# Side-chain swaps in a minibinder against a ricin B lectin domain protein

The target was a ricin B lectin domain-containing protein from Leucocoprinus birnbaumii.

Target sequence: MSLPNGNYWITSAIDNERIGRVRNETPNGYPKPIVTHTNDRGSAVWQFEVQPDGLFVLKAKGVIVGADTSGNYPVKAFVSSDPDPNEITTEWAIQLLPSSSGDLGRSGYIVDPQSNMAWTAPRSEPEYSYAVTVKPFNANDQEQKFFFTMPILD

Starting binder sequence: DDEDRKIFREFYRLIKEFAEKHFKELKYQFEKNGGSLESLAEALESLDLRKYAKPAIEQLGSGDEAFWYNKFMDLVVDRVIEIIEEEEKEEQ

Backbone model:
């Protein structure tokens, strides 16, 4: 079963902190990092857009998010223009784990099916946000596990 | 991986150190210019942020120096604003 289109929080299973863009970004047009530990400081709402092939385009603050998956490189929001699809993966497989109860949220992995590289969020510390990167997919790596939850509006 | 985390921890430690060391000047430039994020970025450039960040960026090994420099700058900006907000909260 796939996730429906819509708005989500993405929460790292390693520390239950959201990932996203930093709250205060300079408007300089360079790609922006996706970082951990954004519950109180960053934009946490993601737009999930399913494509005809079942992969997802993921957007942070309305901006396409991708990565160079030829190595352990950062996940970036491309704020000026869409990235070159020959260099940057922008369509992601969301590999869901079985639902374990009546939870409305789901858990799983975010993977480039071509390279088998997966989003990886290191454990945050109280004072530090870390970059989310891609690394070889490993279903046993808790840094690669995320929760996908529809936000509750105020 | 533990070695990656050590490198990123040092990167973020330097962000905090720079923001705190230059806080008074950065706050002045921010407020003088009506709370402009552009004015903070300009002030960071004039304080030679790129030279300060370069050793940490070189340790990352990913090859995209411009990306990491702009991440460093954005996080210094974010930290400065966080300190300003903390000061205003304590004054209330």
């Amino acid at each position: 079963m796939s996730l429906p289109n819509g708005n989500y929080w993405i929460t790292s299973a390693i520390d239950n902190e959201r990932i996203g863009r930093v709250r205060n970004e300079t408007p300089n047009g360079y790609p922006k990092p996706i970082v951990t530990h954004t519950n109180d400081r960053g934009s946490a709402v993601w737009q999930f857009e399913v494509q005809p092939d079942g992969l997802f385009v993921l957007k942070a603050k309305g901006v396409i998010v991708g990565a160079d998956t030829s190595g352990n490189y950062p996940v970036k929001a491309f704020v000026s223009s869409d990235p070159d699809p020959n260099e940057i993966t922008t369509e992601w497989a969301i590999q869901l784990l079985p639902s374990s109860s009546g939870d409305l949220g789901r858990s799983g992995y975010i993977v480039d099916p071509q390279s088998n590289m997966a989003w990886t969020a290191p454990r945050s510390e109280p004072e530090y946000s870390y970059a989310v990167t891609v690394k070889p997919f490993n279903a046993n790596d808790q840094e690669q596990k995320f929760f996908f939850t529809m936000p509750i509006l105020d | 991986d533990d070695e990656d985390r050590k490198i990123f921890r040092e990167f973020y430690r330097l962000i905090k150190e720079f923001a705190e060391k230059h806080f008074k000047e950065l706050k002045y430039q921010f407020e003088k210019n009506g709370g402009s994020l552009e004015s903070l970025a300009e002030a960071l450039e004039s304080l030679d942020l790129r030279k300060y960040a370069k050793p940490a960026i070189e340790q990352l090994g990913s090859g995209d120096e411009a990306f990491w420099y702009n991440k460093f700058m954005d996080l210094v900006v974010d930290r400065v604003i966080e300190i300003i907000e903390e000061e205003e909260k304590e004054e209330q």

Every structure and every effect on binding described here came from computation, and none was measured.

## 1. F67D

The first mutant replaced F67, in the binder's fourth helix, with aspartate. The phenylalanine ring had rested against target residues P31, P33, P74 and K76.

The swap was predicted to be harmful, and the starting binder remained the working design. No reliable binding pose emerged. Prolines offer largely nonpolar surfaces that suit an aromatic ring, so a short, charged side chain was probably a poor substitute, even with the target's K76 nearby.

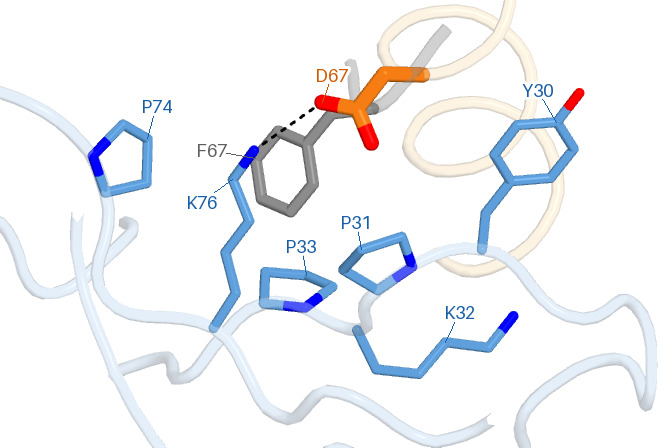
F67D is shown near target P31, P33, P74 and K76, with the old side chain gray, the new one orange and target residues blue. In every panel, a dashed line is a polar contact in that particular model; the discussion ignores those that don't recur across predictions.

## 2. N70Q

N70, also in binder helix 4, formed a hydrogen bond to target N28 and lay against Y30. The swap to glutamine kept the amide but lengthened the side chain by a methylene group.

Predicted affinity fell, and N70 was retained. The mutant could not be placed on the target with confidence. Hydrogen bonds are sensitive to distance and angle, and the longer amide may have overshot its partner.

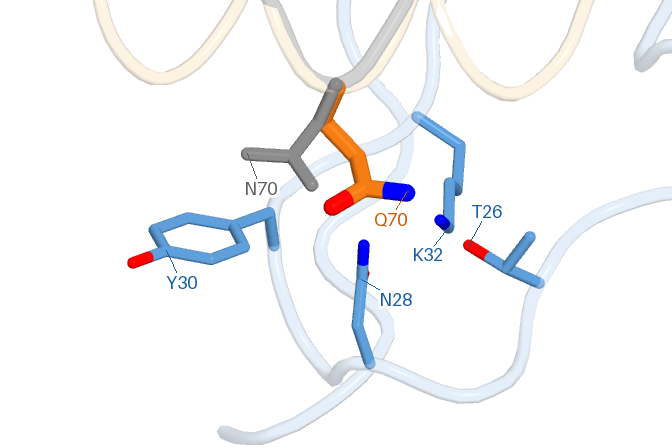
N70Q is overlaid on the earlier design's pose, beside target N28 and Y30.

## 3. R13E

In binder helix 1, R13 only grazed target Y128. Glutamate reversed its charge.

This mutant scored above the starting binder and became the working design. E13 made a hydrogen bond to Y128, which plausibly explained the gain, since a carboxylate is a good acceptor for a tyrosine hydroxyl. Elsewhere, the backbone of binder F67 gained a hydrogen bond to target Y30, while binder L75 lost contact with target V22.

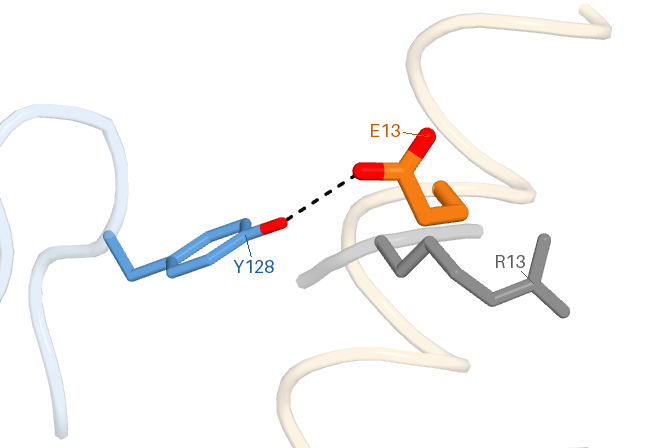
R13E is shown with target Y128.

## 4. R5L

R5, near the start of binder helix 1, lay against target R123 and hydrogen-bonded to its backbone. This mutant put leucine in its place.

The swap was predicted to destabilize the complex severely and was discarded. The model gave no dependable pose. Leucine lacks both the reach of arginine and its hydrogen-bond donors, which probably mattered at this polar site.

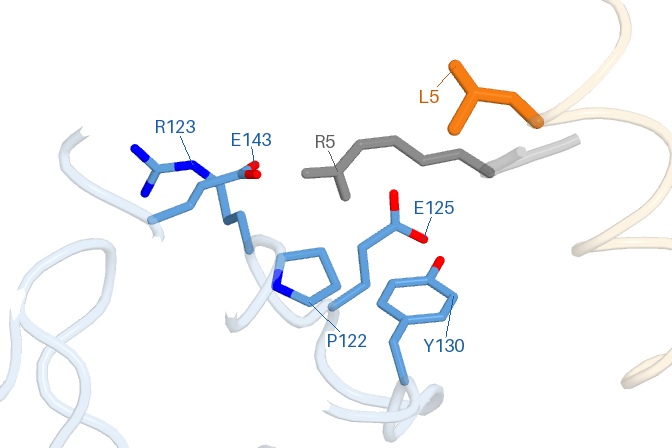
R5L is overlaid on the earlier design's pose, near target R123, E125, Y130 and E143.

## 5. E38K

E38, in binder helix 2, packed against target P27. Lysine replaced its negative charge with a positive one.

Predicted affinity decreased sharply, so the working design kept E38. The mutant's placement was uncertain, and the original contact did not explain so large a loss, because lysine can also pack against proline. Altered electrostatics within the binder or across the interface remained a possibility.

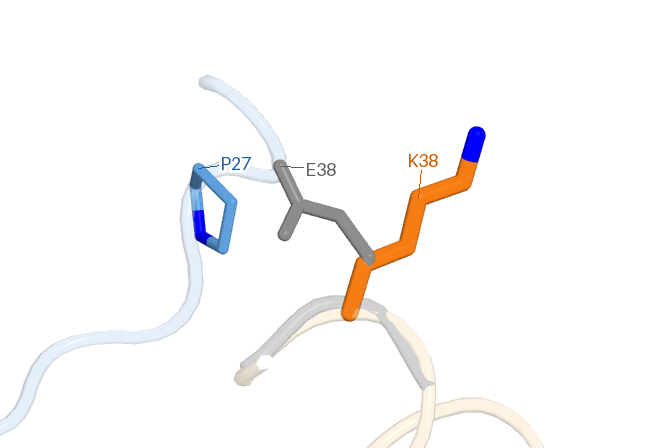
E38K is overlaid on the earlier design's pose, next to target P27.

## 6. Y12L

Y12, in binder helix 1, spread across target Y128, S129 and Y130 and hydrogen-bonded to the backbone of S129. The swap to leucine left a smaller, nonaromatic side chain.

The mutant scored far below the working design and was set aside, with no trustworthy pose. Hydrophobicity alone seemed insufficient here. Leucine gave up both the broad ring and the hydroxyl, and this mutant could not separate their roles.

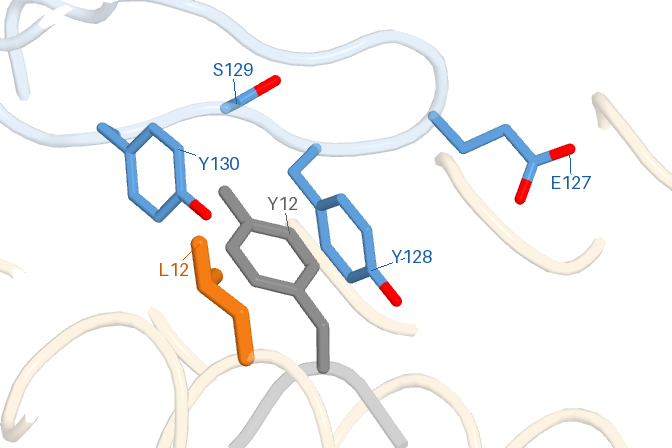
Y12L is shown beside target E127, Y128, S129 and Y130.

## 7. Y12F and E13R

Two neighbors in binder helix 1 changed together. Y12, which contacted target Y128 through Y130, became phenylalanine. E13, the hydrogen-bond partner of target Y128, reverted to arginine.

The pair was predicted to be harmful, and neither swap was kept. F12 touched only Y128 and lacked the hydrogen bond to S129, while R13 made no persistent target contact. Binder F67 also lost its contacts with target Y30, although binder D74 gained packing against target T26. The reversion undid an earlier gain, so the decline could not be assigned to the missing hydroxyl alone.

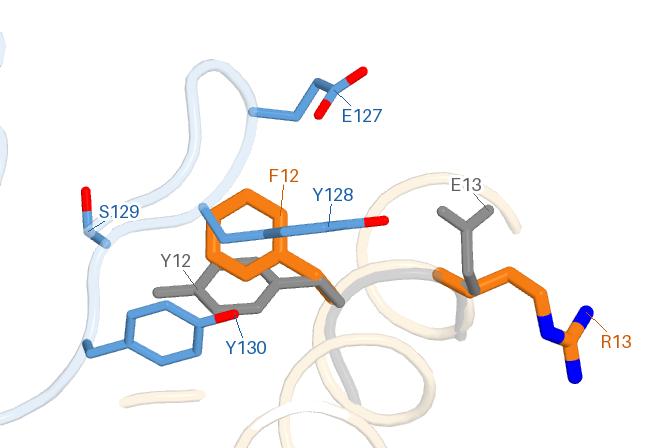
Y12F and E13R are shown with target E127, Y128, S129 and Y130.

## 8. D74Q

D74, in binder helix 4, packed against target E25, hydrogen-bonded to both the backbone and side chain of T26, and formed a salt bridge with K32. Glutamine made the position longer and neutral.

Predicted affinity fell steeply, and D74 stayed. No convincing pose was found. An amide can form hydrogen bonds but not a salt bridge, and the extra length may also have spoiled the fit to T26.

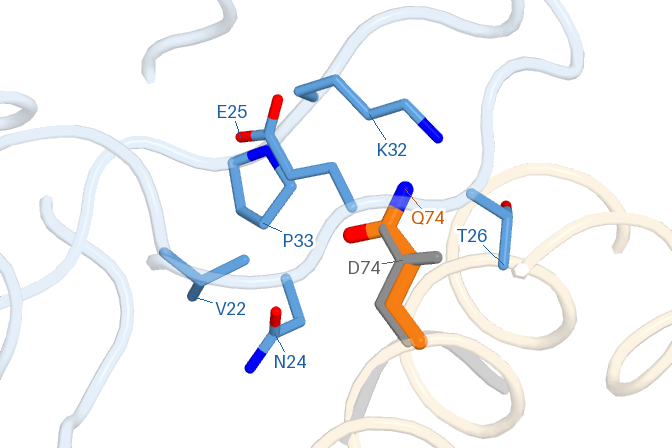
D74Q is overlaid on the earlier design's pose, near target E25, T26 and K32.

## 9. D74Y

The same binder aspartate, with its contacts to target E25, T26 and K32, was next swapped for tyrosine.

This change was predicted to be very harmful and was dropped. The binding pose was again unresolved. Like glutamine, tyrosine was larger and uncharged, suggesting that a broad ring could not make up for a compact carboxylate in this loop.

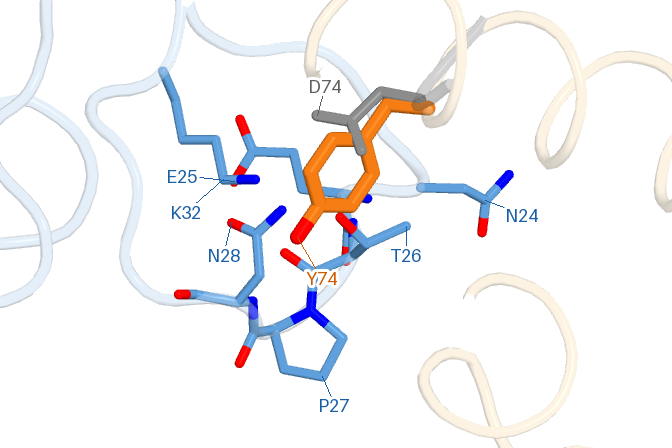
D74Y is overlaid on the earlier design's pose, near target E25, T26 and K32.

## 10. D64E

D64 sat in a binder loop just before helix 4. In the working design it formed a salt bridge with target K76 and a hydrogen bond to Y30. Glutamate preserved the charge while adding length.

The mutant scored well below the working design, which kept D64. Its pose could not be established. Charge alone was apparently not enough: the longer side chain may have misplaced the carboxylate or disturbed the binder's loop.

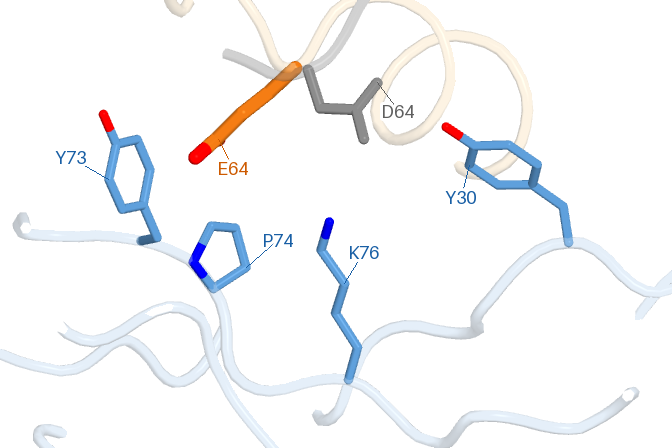
D64E is overlaid on the earlier design's pose, beside target Y30 and K76.

## 11. F67D with E13 present

Aspartate was tried again at binder position 67, now in the design carrying R13E. Here F67 packed against target Y30, P33, P74 and K76, and its backbone hydrogen-bonded to Y30.

The swap was predicted to destabilize the complex greatly and was not adopted. Once more there was no reliable pose. The same direction of change in both backgrounds supported the inference that this patch preferred a ring to a small acid.

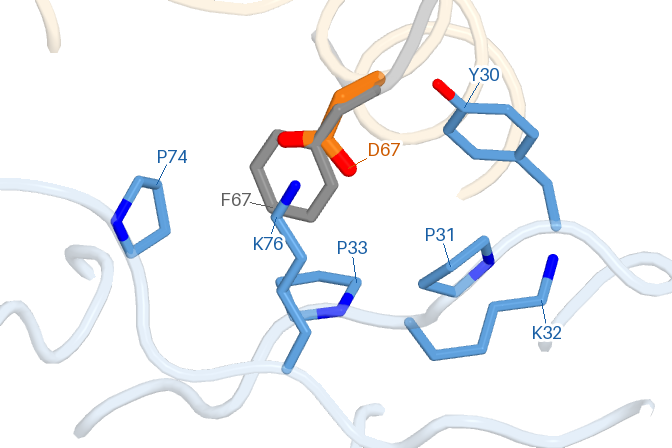
F67D is overlaid on the earlier design's pose, among target Y30, P33, P74 and K76.

## 12. F8Q and K71F

This mutant carried swaps in separate binder helices. F8, which lay against target Y130 from helix 1, became glutamine. K71, which touched target P33 from helix 4, became phenylalanine.

Predicted affinity rose substantially, and the double mutant became the working design. Q8 kept the contact with Y130 and added a hydrogen bond to the backbone of target A131. F71 packed against both P33 and V35. Elsewhere, binder V77 gained contact with target T26, and binder D78 gained a hydrogen bond to the backbone of target N24. Binder R5 lost its packing on target R123, and binder D64 and F67 lost their hydrogen bonds to target Y30.

Both swaps made chemical sense, with an amide meeting a backbone polar group and a ring covering a nonpolar patch. Neither was tested alone, so the credit belonged to the pair.

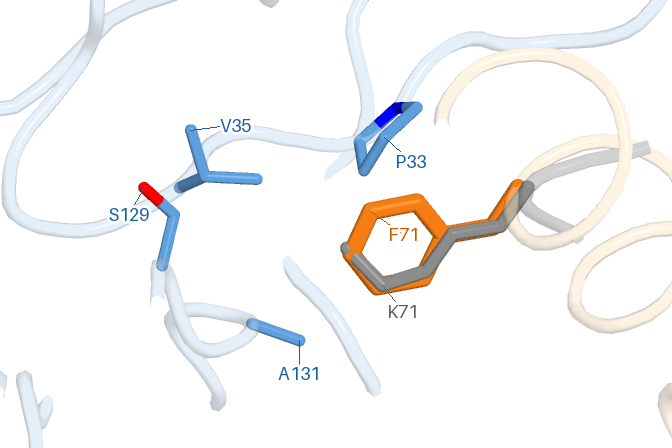
K71F is shown with target P33, V35, S129 and A131.

## 13. L37R

L37, in binder helix 2, made only glancing contact with target E25 and P27. Arginine introduced a longer, positively charged side chain.

Predicted affinity decreased markedly, and L37 was retained. R37 packed against target N24 but formed no salt bridge with E25. Binder F67 gained contact with target P31, whereas binder R5, Q8 and A41 lost interactions with target Y130, A131 and T26, respectively. These scattered losses suggested that arginine had disturbed the binder's overall seating.

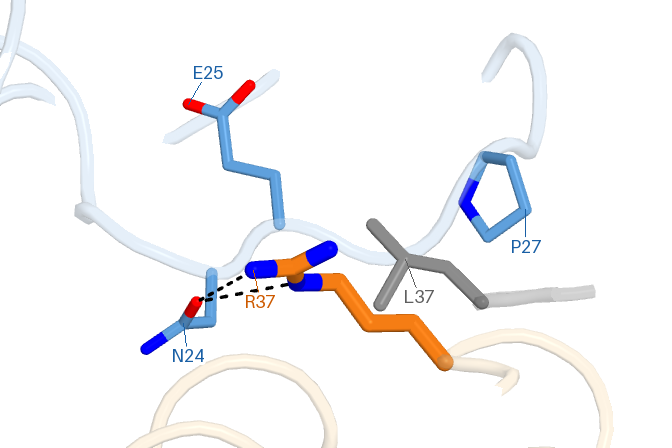
L37R is shown near target N24, E25 and P27.

## 14. D74S and E85R

Two acids in binder helix 4 were replaced. D74, which engaged target E25, T26 and K32, became serine. E85, which formed a salt bridge with target R23, became arginine.

The mutant scored far below the working design, and both acids stayed. S74 preserved the hydrogen bonds to T26 but lost E25 and K32, and R85 found no lasting partner. The pose shifted, and binder R5, Q8 and R9 lost interactions with target Y130, A131 and Y128, respectively. The broken salt bridges were a likely cause, though the contribution of each swap was unknown.

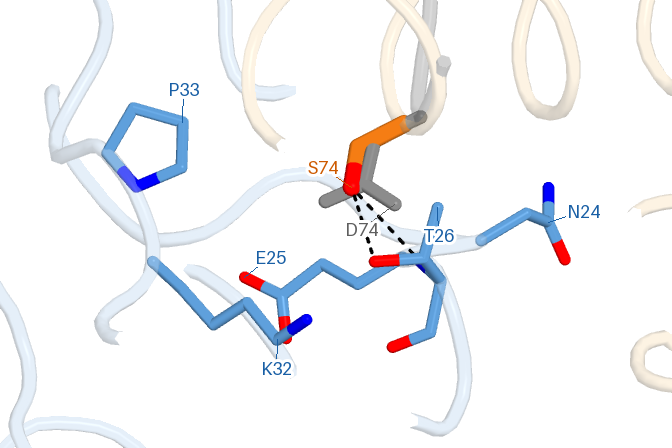
D74S is shown beside target E25, T26 and K32.

## 15. F67Y

In the working design, binder F67 rested against target P33, P74 and K76. Tyrosine kept the ring and added a hydroxyl.

The swap was predicted to be helpful and was carried forward. Y67 touched the same residues and made no new hydrogen bond, so its own contacts did not explain the gain. A small adjustment in seating may have contributed: binder Q8 gained packing against target A131, and binder Y12 gained a hydrogen bond to the backbone of target E127, while binder R5 lost contact with target Y130.

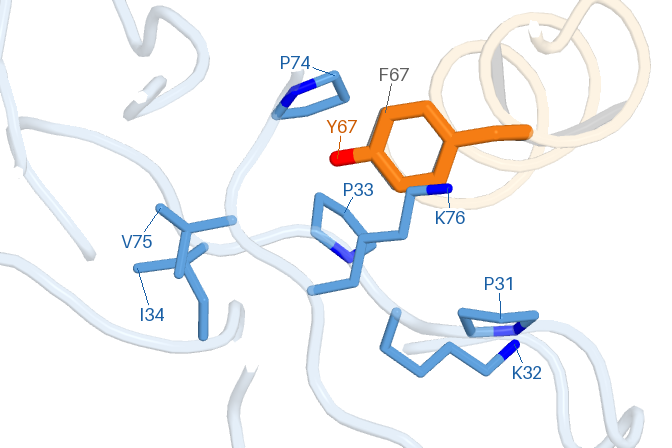
F67Y is shown with target P33, P74, K76 and their neighbors.

## The resulting design

The best design combined F8Q, R13E, F67Y and K71F. It had a confidently modelled interface, and its predicted affinity was far above that of the starting binder.

Final binder sequence: DDEDRKIQREFYELIKEFAEKHFKELKYQFEKNGGSLESLAEALESLDLRKYAKPAIEQLGSGDEAYWYNFFMDLVVDRVIEIIEEEEKEEQ

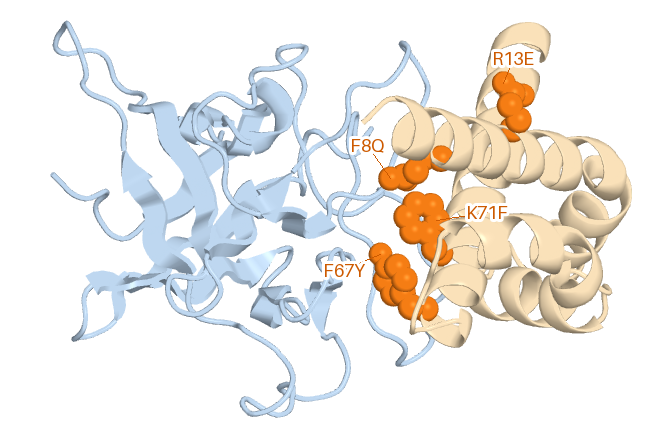
The final complex is shown with the target pale blue, the binder pale orange and the side chains that differ from the start as orange spheres.

## What the predictions favored

Binder helices 1 and 4 carried most of the interface. In helix 1, the predictions favored side chains able to combine packing with hydrogen bonding along the target's R123 to A131 loop: arginine at 5, tyrosine at 12 and glutamate at 13. R5 also formed a salt bridge with target E143 in the final model. Glutamine at 8 was favored in combination with phenylalanine at 71.

In helix 4, aromatic rings suited the target's proline-rich surface, with Y67 against P33 and P74, and F71 against P33 and V35. Polar sites favored short side chains: binder D64 for target K76, N70 for N28, and D74 for T26 and K32. Binder D78 and E85 engaged target N24 and R23, although neither was tested on its own.

The predictions argued against lengthening binder residues 64 or 70, replacing the aspartate at 74, putting leucine at 5 or 12, placing a small acid at 67, and adding positive charge at 37 or 38.